# Shaping a nanobody against an acidic, partly nonpolar surface

A protein surface that mixes acidic side chains, exposed backbone and hydrophobic patches poses a problem of compensation. A binder must replace the water it strips from polar groups with well-aimed hydrogen bonds, while also fitting the nonpolar parts. Here that surface belongs to a bacterial colicin/pyocin immunity protein, and the binder is a nanobody. The structures and binding effects described, however plausible, are predictions rather than measurements.

Target sequence: MKNLSRQELIDLVEKISNAEGKTEQEDDDMLDLFLENVPDPNAADYIFSKEYEGLSPEEIVDRALSYKPFIM

Starting nanobody: EVQLVESGGGLVQPGGSLRLSCAASGFTNFGTSPIGWVRRAPGKGEELVAYIVARYGITDYADSVKGRFTISADISKNTAYLQMNSLRVEDTAVYYCAKVHVGDGYTYTHWGQGTLVTVSS

Computed backbone of the complex, before any changes:
């Protein structure tokens, strides 16, 4: 699997958000691909949770890529 | 083609309960599609009351209904439900089931016809 570019991740988030898979498994696969390509373990919440309502796909991707898993 | 059909509305007294149903058809991926209940009262805007992504076990609620309303779904029947308890006069509205696009705000790509809930003494 190649690393996805920022634009490819944005496009993927749009597809995930709109449930564009032809099957539930295709939607699962898109979400899994997104999560494999960002460091943030909670990135699915940026897409689906009301707490993060109003984030654009660009903002979701930038937040997911900017995750800092070790903060002292 | 995606279609959503609401049922279960009616007249109920304050403190009462109703259960709304949303029968969906035309989905090949119902369980991964965000489905919401949106209500609209005269002179008020739309309010997303609750939504669910059934396959992922994700649910969320507006603060105005939290603790009183419960959204659920049966993926095998392509049906979503809204259990409304402790109803108040301010819950009076037309309730729509909608396919939700979650991204740059909430938008709704498909709507049902709506079902009227009236809470009155």
């Amino acid at each position: 699997m190649k690393n996805l570019s920022r634009q490819e991740l944005i496009d993927l988030v749009e597809k995930i958000s709109n449930a564009e898979g032809k099957t539930e498994q295709e939607d699962d696969d898109m979400l899994d691909l997104f999560l494999e390509n960002v460091p943030d373990p909670n990135a699915a919440d940026y897409i689906f949770s009301k707490e993060y309502e109003g984030l654009s796909p660009e903002e979701i991707v930038d937040r997911a890529l900017s995750y800092k898993p070790f903060i002292m | 083609e995606v279609q959503l059909v609401e049922s279960g509305g009616g007249l109920v007294q304050p403190g009462g309960s109703l259960r709304l149903s949303c029968a969906a058809s035309g989905f090949t991926n119902f369980g991964t599609s965000p489905i919401g209940w949106v209500r609209r009262a005269p002179g008020k805007g739309e309010e997303l009351v609750a939504y669910i992504v059934a396959r992922y076990g994700i649910t969320d609620y507006a603060d105005s209904v939290k603790g009183r309303f419960t959204i659920s779904a049966d993926i095998s029947k392509n049906t979503a439900y809204l259990q409304m308890n402790s109803l108040r006069v301010e819950d009076t509205a037309v309730y729509y089931c909608a396919k939700v696009h979650v991204g740059d705000g909430y938008t709704y790509t498909h709507w049902g016809q709506g079902t009227l809930v009236t809470v009155s003494s």

Residues are numbered sequentially along each chain, not by an antibody scheme. Each mutant is made from and compared with the parent sequence, meaning the best design so far. The nanobody's binding loops are called CDR1, CDR2 and CDR3.

## Around target I47 and F48

The first mutant combines V53F in CDR2 with Y106Q in CDR3. In the parent sequence, V53 rests against target F48, and Y106 lies against target K50 and E53. Predicted affinity decreases sharply, and the pair is dropped. The mutant cannot be placed reliably on the target. The larger phenylalanine may crowd the interface, or the tyrosine ring may be missed, but the effects cannot be separated.

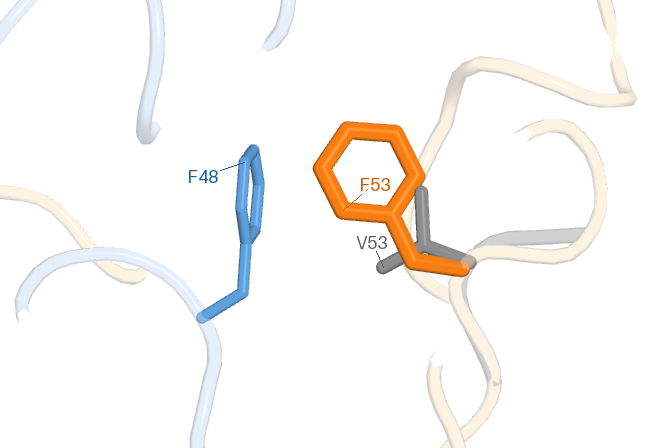
V53F is overlaid on the parent pose near target F48, with the old side chain gray, the new one orange and the target blue. Throughout, dashed lines are the polar contacts of just the one model drawn; a bond that most other predictions lack is treated as absent in the text.

G103V adds a side chain in CDR3, where glycine only grazes target G54 and L55. This change is predicted to be helpful and enters the parent sequence. The valine nestles among target S17, I47, P57 and I60, while binder K99 gains a hydrogen bond to the backbone of target N18 and binder V102 settles against target S17. Filling a largely hydrophobic hollow probably accounts for the gain.

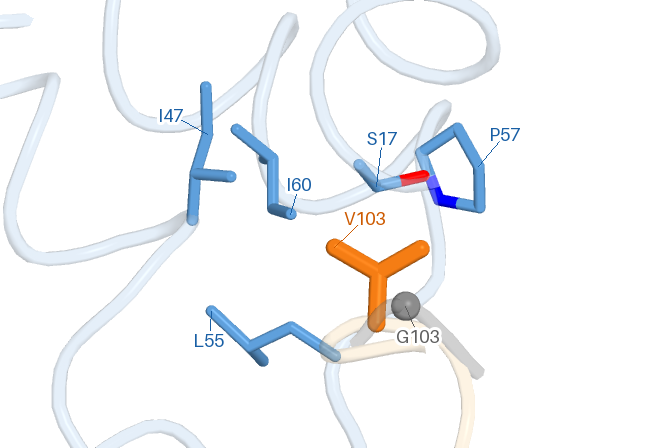
G103V is shown with target S17, I47, L55, P57 and I60.

Nearby, V100L enlarges a residue that hardly reaches target S17. Predicted affinity is essentially unchanged, so valine stays. Leucine makes no closer contact, which suggests that this position contributes little directly. The hydrogen bond from binder K99 disappears at no evident cost.

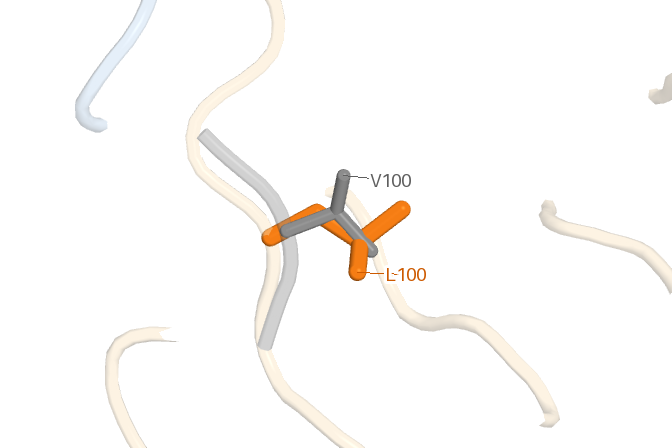
V100L is shown with no target residue close enough to draw.

## The polar stretch from target E14 to D27

In CDR1, N29G removes an asparagine that hydrogen-bonds to target D27 and to the backbone of target A19 and G21, while resting on T23 and E24. The mutant is inferior by the score and is set aside. Glycine only brushes target E24 and D27, and binder T28 loses its bond to the backbone of target K22. The asparagine amide seems to fasten CDR1 to this target loop.

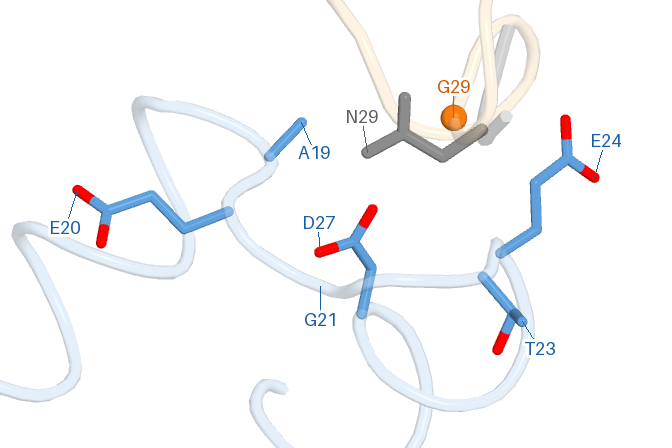
N29G is shown with target A19, G21, T23, E24 and D27.

D104Y replaces a CDR3 aspartate that touches target S56 and shares a backbone-to-backbone hydrogen bond with target L55. The change is predicted to be harmless but offers no advantage, and it is not kept. Tyrosine preserves both contacts and also reaches target P57, while binder V102 loses its packing against target S17. A position that works mainly through its backbone may well tolerate such different side chains.

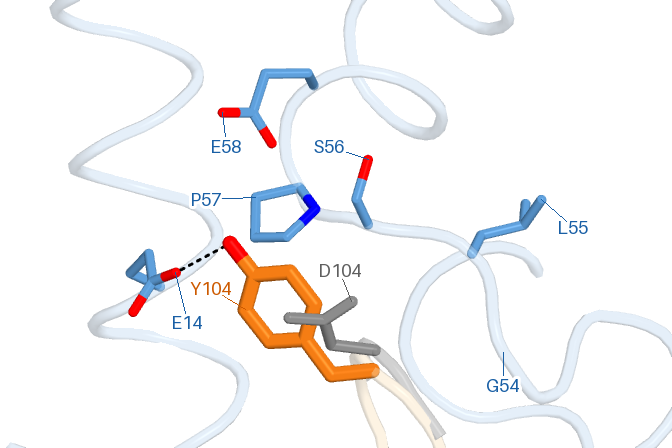
D104Y is shown with target E14, L55, S56 and P57.

The next mutant pairs N29K with H101S. Binder N29 holds the hydrogen bonds just described, and H101 both touches and hydrogen-bonds to target S17 and N18. Together the changes are expected to reduce affinity greatly, and neither is retained. No dependable model of the complex emerges. Disturbing two polar attachments at once is a plausible cause, though the share of each is unknown.

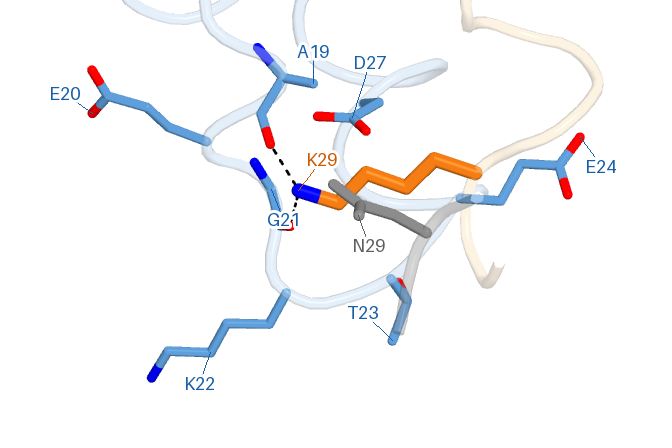
N29K is shown with target A19 through E24, along with D27.

H101R alters the histidine beside target S17 and N18 on its own. Predicted affinity increases, and R101 joins V103 in the parent sequence. Arginine keeps a hydrogen bond to target N18 and forms a salt bridge with target E14. Its long, positively charged side chain apparently reaches a carboxylate that histidine leaves unused.

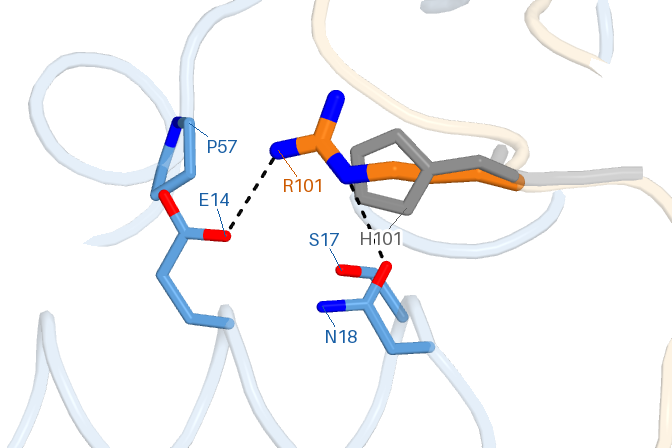
H101R is shown with target E14, S17, N18 and P57.

## From target K22 and D28 across to F48

T28V and V102K come together in one mutant. Binder T28 hydrogen-bonds to the backbone of target K22, and V102, in the current parent's model, leans on target F48. The combination is predicted to be very harmful and is discarded. V28 still touches target K22 but has no hydroxyl to bond with. K102 bonds to the backbone of target Y46, I47 and Y52, yet binder R101 loses its salt bridge and V103 loses contact with target I47. Accommodating the lysine may displace CDR3, although either change could be responsible. New hydrogen bonds need not repay the contacts they disturb.

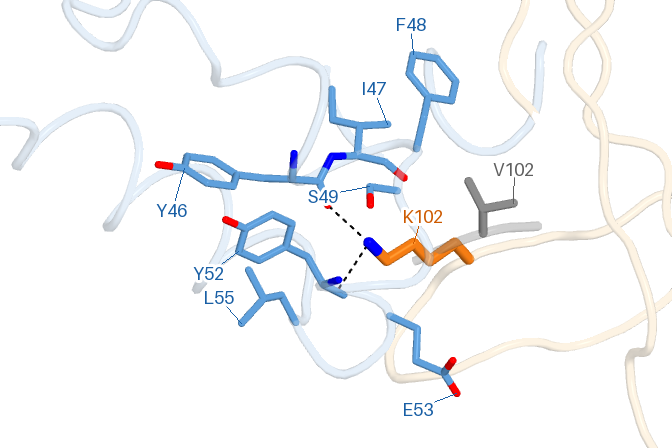
V102K is shown with target Y46, I47, F48, Y52 and E53.

T32H puts a ring in place of a CDR1 threonine that sits against target E24 and D27 and hydrogen-bonds to the latter. Predicted affinity decreases, so threonine remains. Histidine bonds instead to target D28 and the backbone of target E24. Around it, binder N29 switches some backbone partners, and T28 and G31 lose their hydrogen bonds. The bulkier residue probably shifts CDR1 out of its preferred alignment.

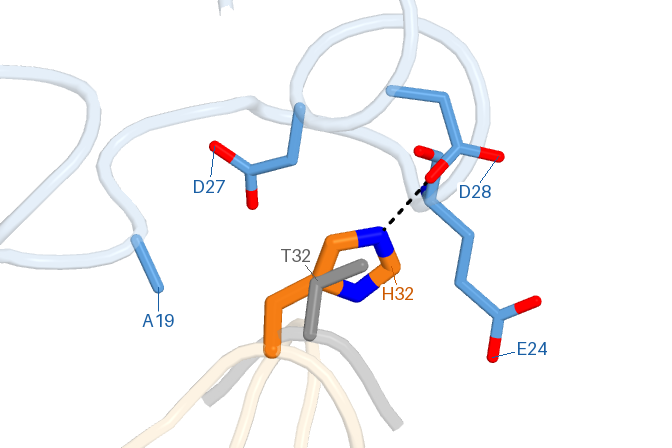
T32H is shown with target A19, E24, D27 and D28.

Y56F removes just the hydroxyl from a CDR2 tyrosine that bonds to target D28 and lies against target L31 and F48. The mutant is far inferior by the score and is not carried forward. Phenylalanine keeps the nonpolar contacts, but the bond to D28 is gone, as are bonds from binder T28, N29 and K99 to the backbone of target K22, A19 and N18. The hydroxyl therefore seems to help position the whole nanobody.

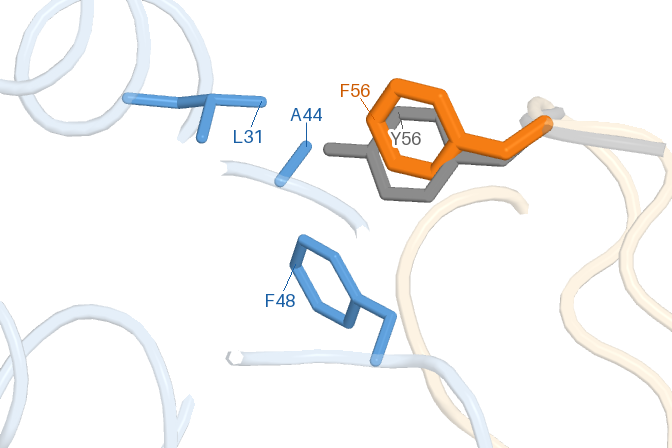
Y56F is shown with target L31, A44 and F48, with the parent overlaid on the mutant's pose.

## The target loop from S49 to G54

Another mutant joins V102L with Y106T. Binder V102 contacts target F48, while Y106 lies along target K50 and E53 and now hydrogen-bonds to E53. This mutant is superior by the score and becomes the parent sequence. L102 spreads across target F48, S49 and E53, and its backbone bonds to that of target G54, whereas T106 scarcely meets the target. Binder P34 gains contact with target F48 as V53 loses it, and R101 adds a bond to target S17. The leucine's broader fit is a plausible explanation, but neither change is tested alone.

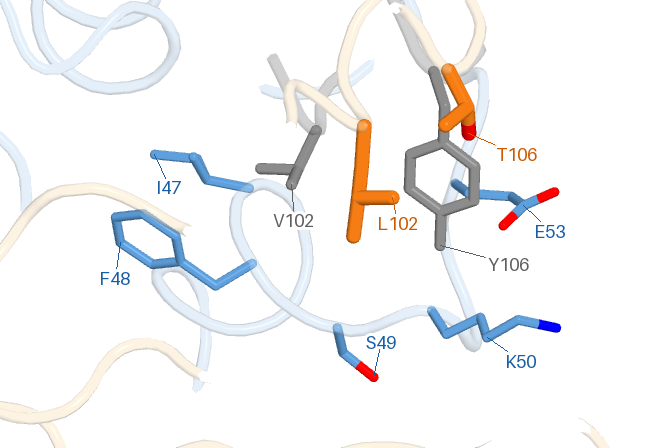
V102L and Y106T are shown with target I47, F48, S49, K50 and E53.

L102S then exchanges the leucine covering target F48, S49 and E53 for a small polar residue. Predicted affinity decreases steeply, and leucine is kept. The modelled placement is too uncertain to read contacts from. Serine could in principle make the same backbone bond, so the missing nonpolar bulk is the likelier cause.

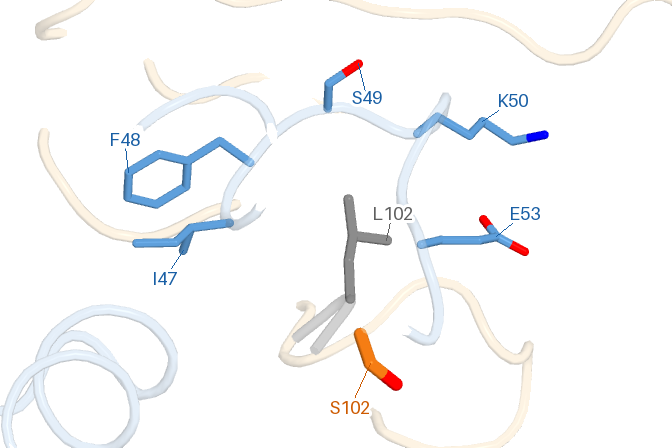
L102S is overlaid on the parent pose beside target I47, F48, S49, K50 and E53.

G105F introduces an aromatic ring where glycine makes only glancing contact with target G54. The change is predicted to be neutral, and the parent sequence stands. Phenylalanine lies against target S49, K50 and E53, and binder K99 and L102 gain bonds to the target backbone. However, binder P34 and D60 lose their packing, and R101 loses its bond to target S17. The gains and losses appear to cancel.

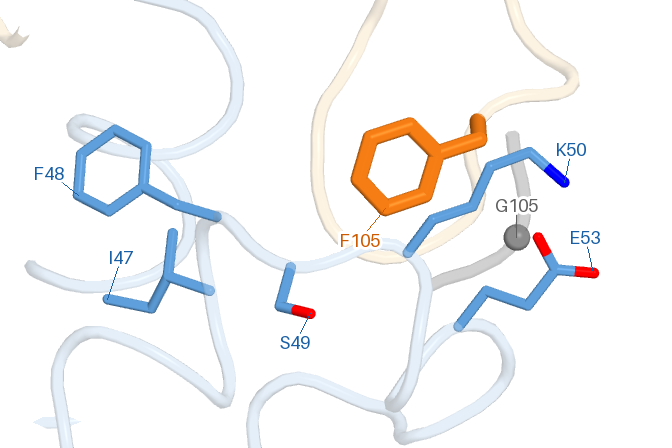
G105F is shown with target S49, K50 and E53, with the parent overlaid on the mutant's pose.

## Either side of target S17 and A19

Back in CDR1, T32D is combined with S33W. Binder T32 touches target E24 and bonds to target D27, while S33 only just reaches target A19. The pair is expected to reduce affinity severely and is rejected. No trustworthy bound arrangement is found. Aspartate may be repelled by the target's carboxylates, and tryptophan may lack room, but this mutant cannot distinguish the two.

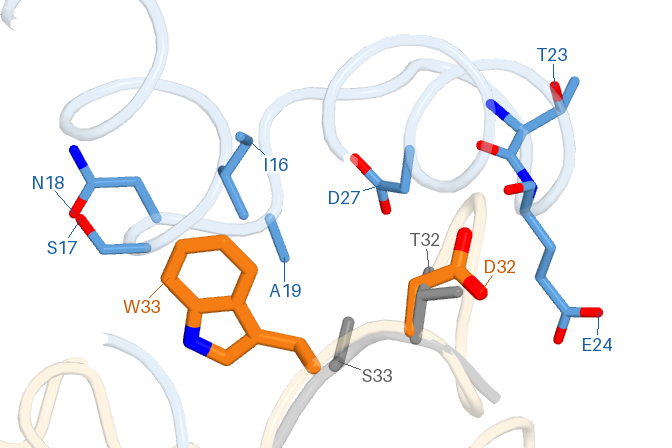
T32D and S33W are overlaid on the parent pose near target S17, A19, E24 and D27.

V103G restores the original glycine, removing the side chain seated among target S17, I47, P57 and I60. The reversal is predicted to be strongly harmful, so valine stays. The complex can no longer be modelled with confidence, consistent with valine acting as a hydrophobic anchor. The contacts do not explain why the starting nanobody manages with glycine here.

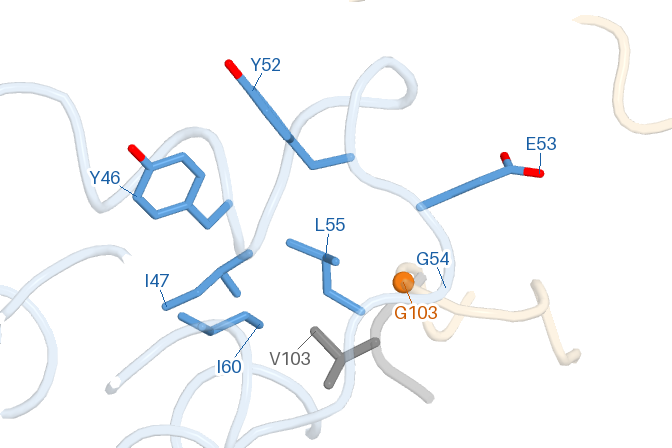
V103G is overlaid on the parent pose among target I47, G54, L55 and I60.

R101K swaps one positive residue for another, where arginine pairs with target E14 and hydrogen-bonds to target S17 and N18. A large decrease in predicted affinity follows, and arginine is retained. With no reliable structure for the mutant, the reason is tentative, but charge alone seems insufficient. Arginine and the original histidine both have flat groups with more than one nitrogen, which may fit this spot better than lysine's single amine.

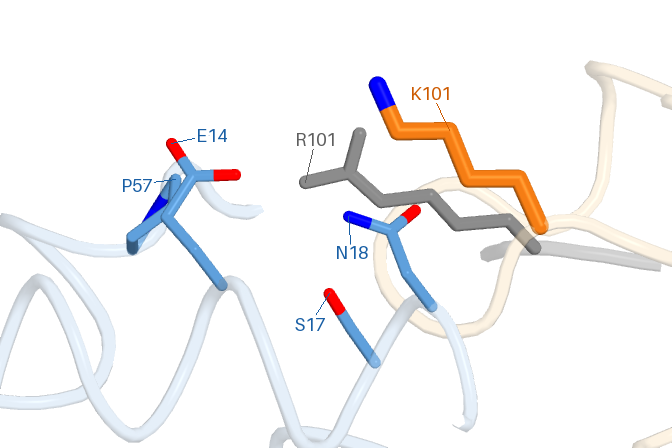
R101K is overlaid on the parent pose beside target E14, S17, N18 and P57.

N29L substitutes a nonpolar side chain of similar size for the asparagine bonded to target A19, G21 and D27. By the score the mutant is greatly inferior, and it is not adopted. Its position on the target is unresolved. Leucine, like glycine, cannot form side-chain hydrogen bonds, and it may also cover polar groups without satisfying them.

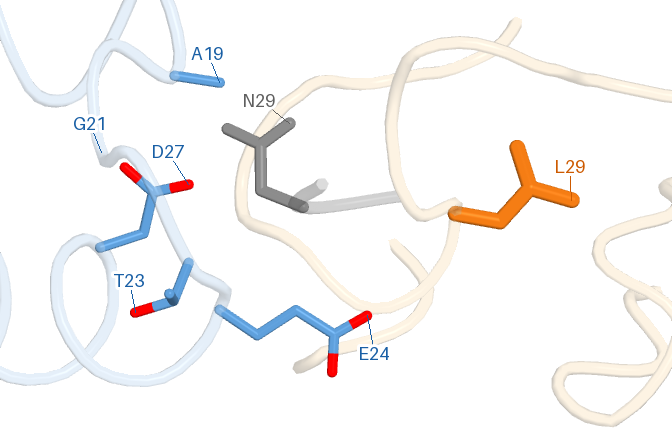
N29L is overlaid on the parent pose beside target A19, G21, T23, E24 and D27.

## The interface as a whole

The best design carries H101R, V102L, G103V and Y106T, all in CDR3. It is far superior to the starting nanobody by the score, though confidence in its modelled interface is only moderate.

Final nanobody: EVQLVESGGGLVQPGGSLRLSCAASGFTNFGTSPIGWVRRAPGKGEELVAYIVARYGITDYADSVKGRFTISADISKNTAYLQMNSLRVEDTAVYYCAKVRLVDGTTYTHWGQGTLVTVSS

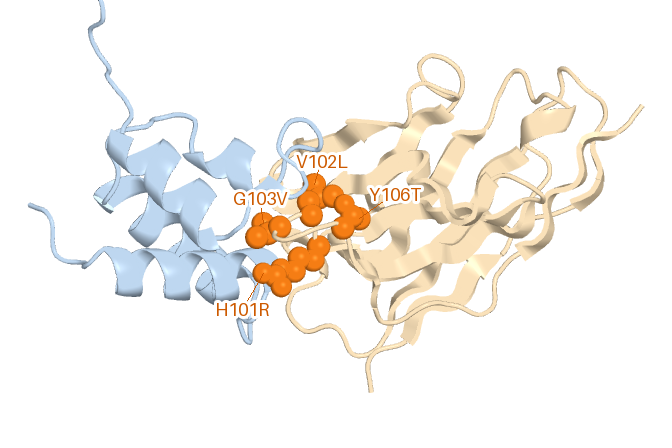
The final complex shows the target in pale blue and the nanobody in pale orange, with changed side chains as orange spheres.

The predictions favor a binder that combines hydrophobic anchors with precisely placed polar groups. In CDR3, that means a compact nonpolar residue such as valine at 103 against target I47, P57 and I60, and a leucine at 102 over target F48, here accompanied by threonine at 106. Arginine is preferred at 101, where it engages target E14, S17 and N18. In the other loops, the predictions favor keeping the N29 amide against the target backbone, the small T32 beside target D27, and Y56 with its hydroxyl on target D28. Binder R55 forms modelled salt bridges with target E24 and D28, but its importance is untested.

The changes to avoid, on these predictions, are shrinking binder residues 102 or 103, removing the hydrogen-bonding groups at 29 or 56, crowding position 32, and treating lysine as a stand-in for arginine at 101. The larger side chains tried at 100, 104 and 105 are tolerated but bring no predicted gain in affinity.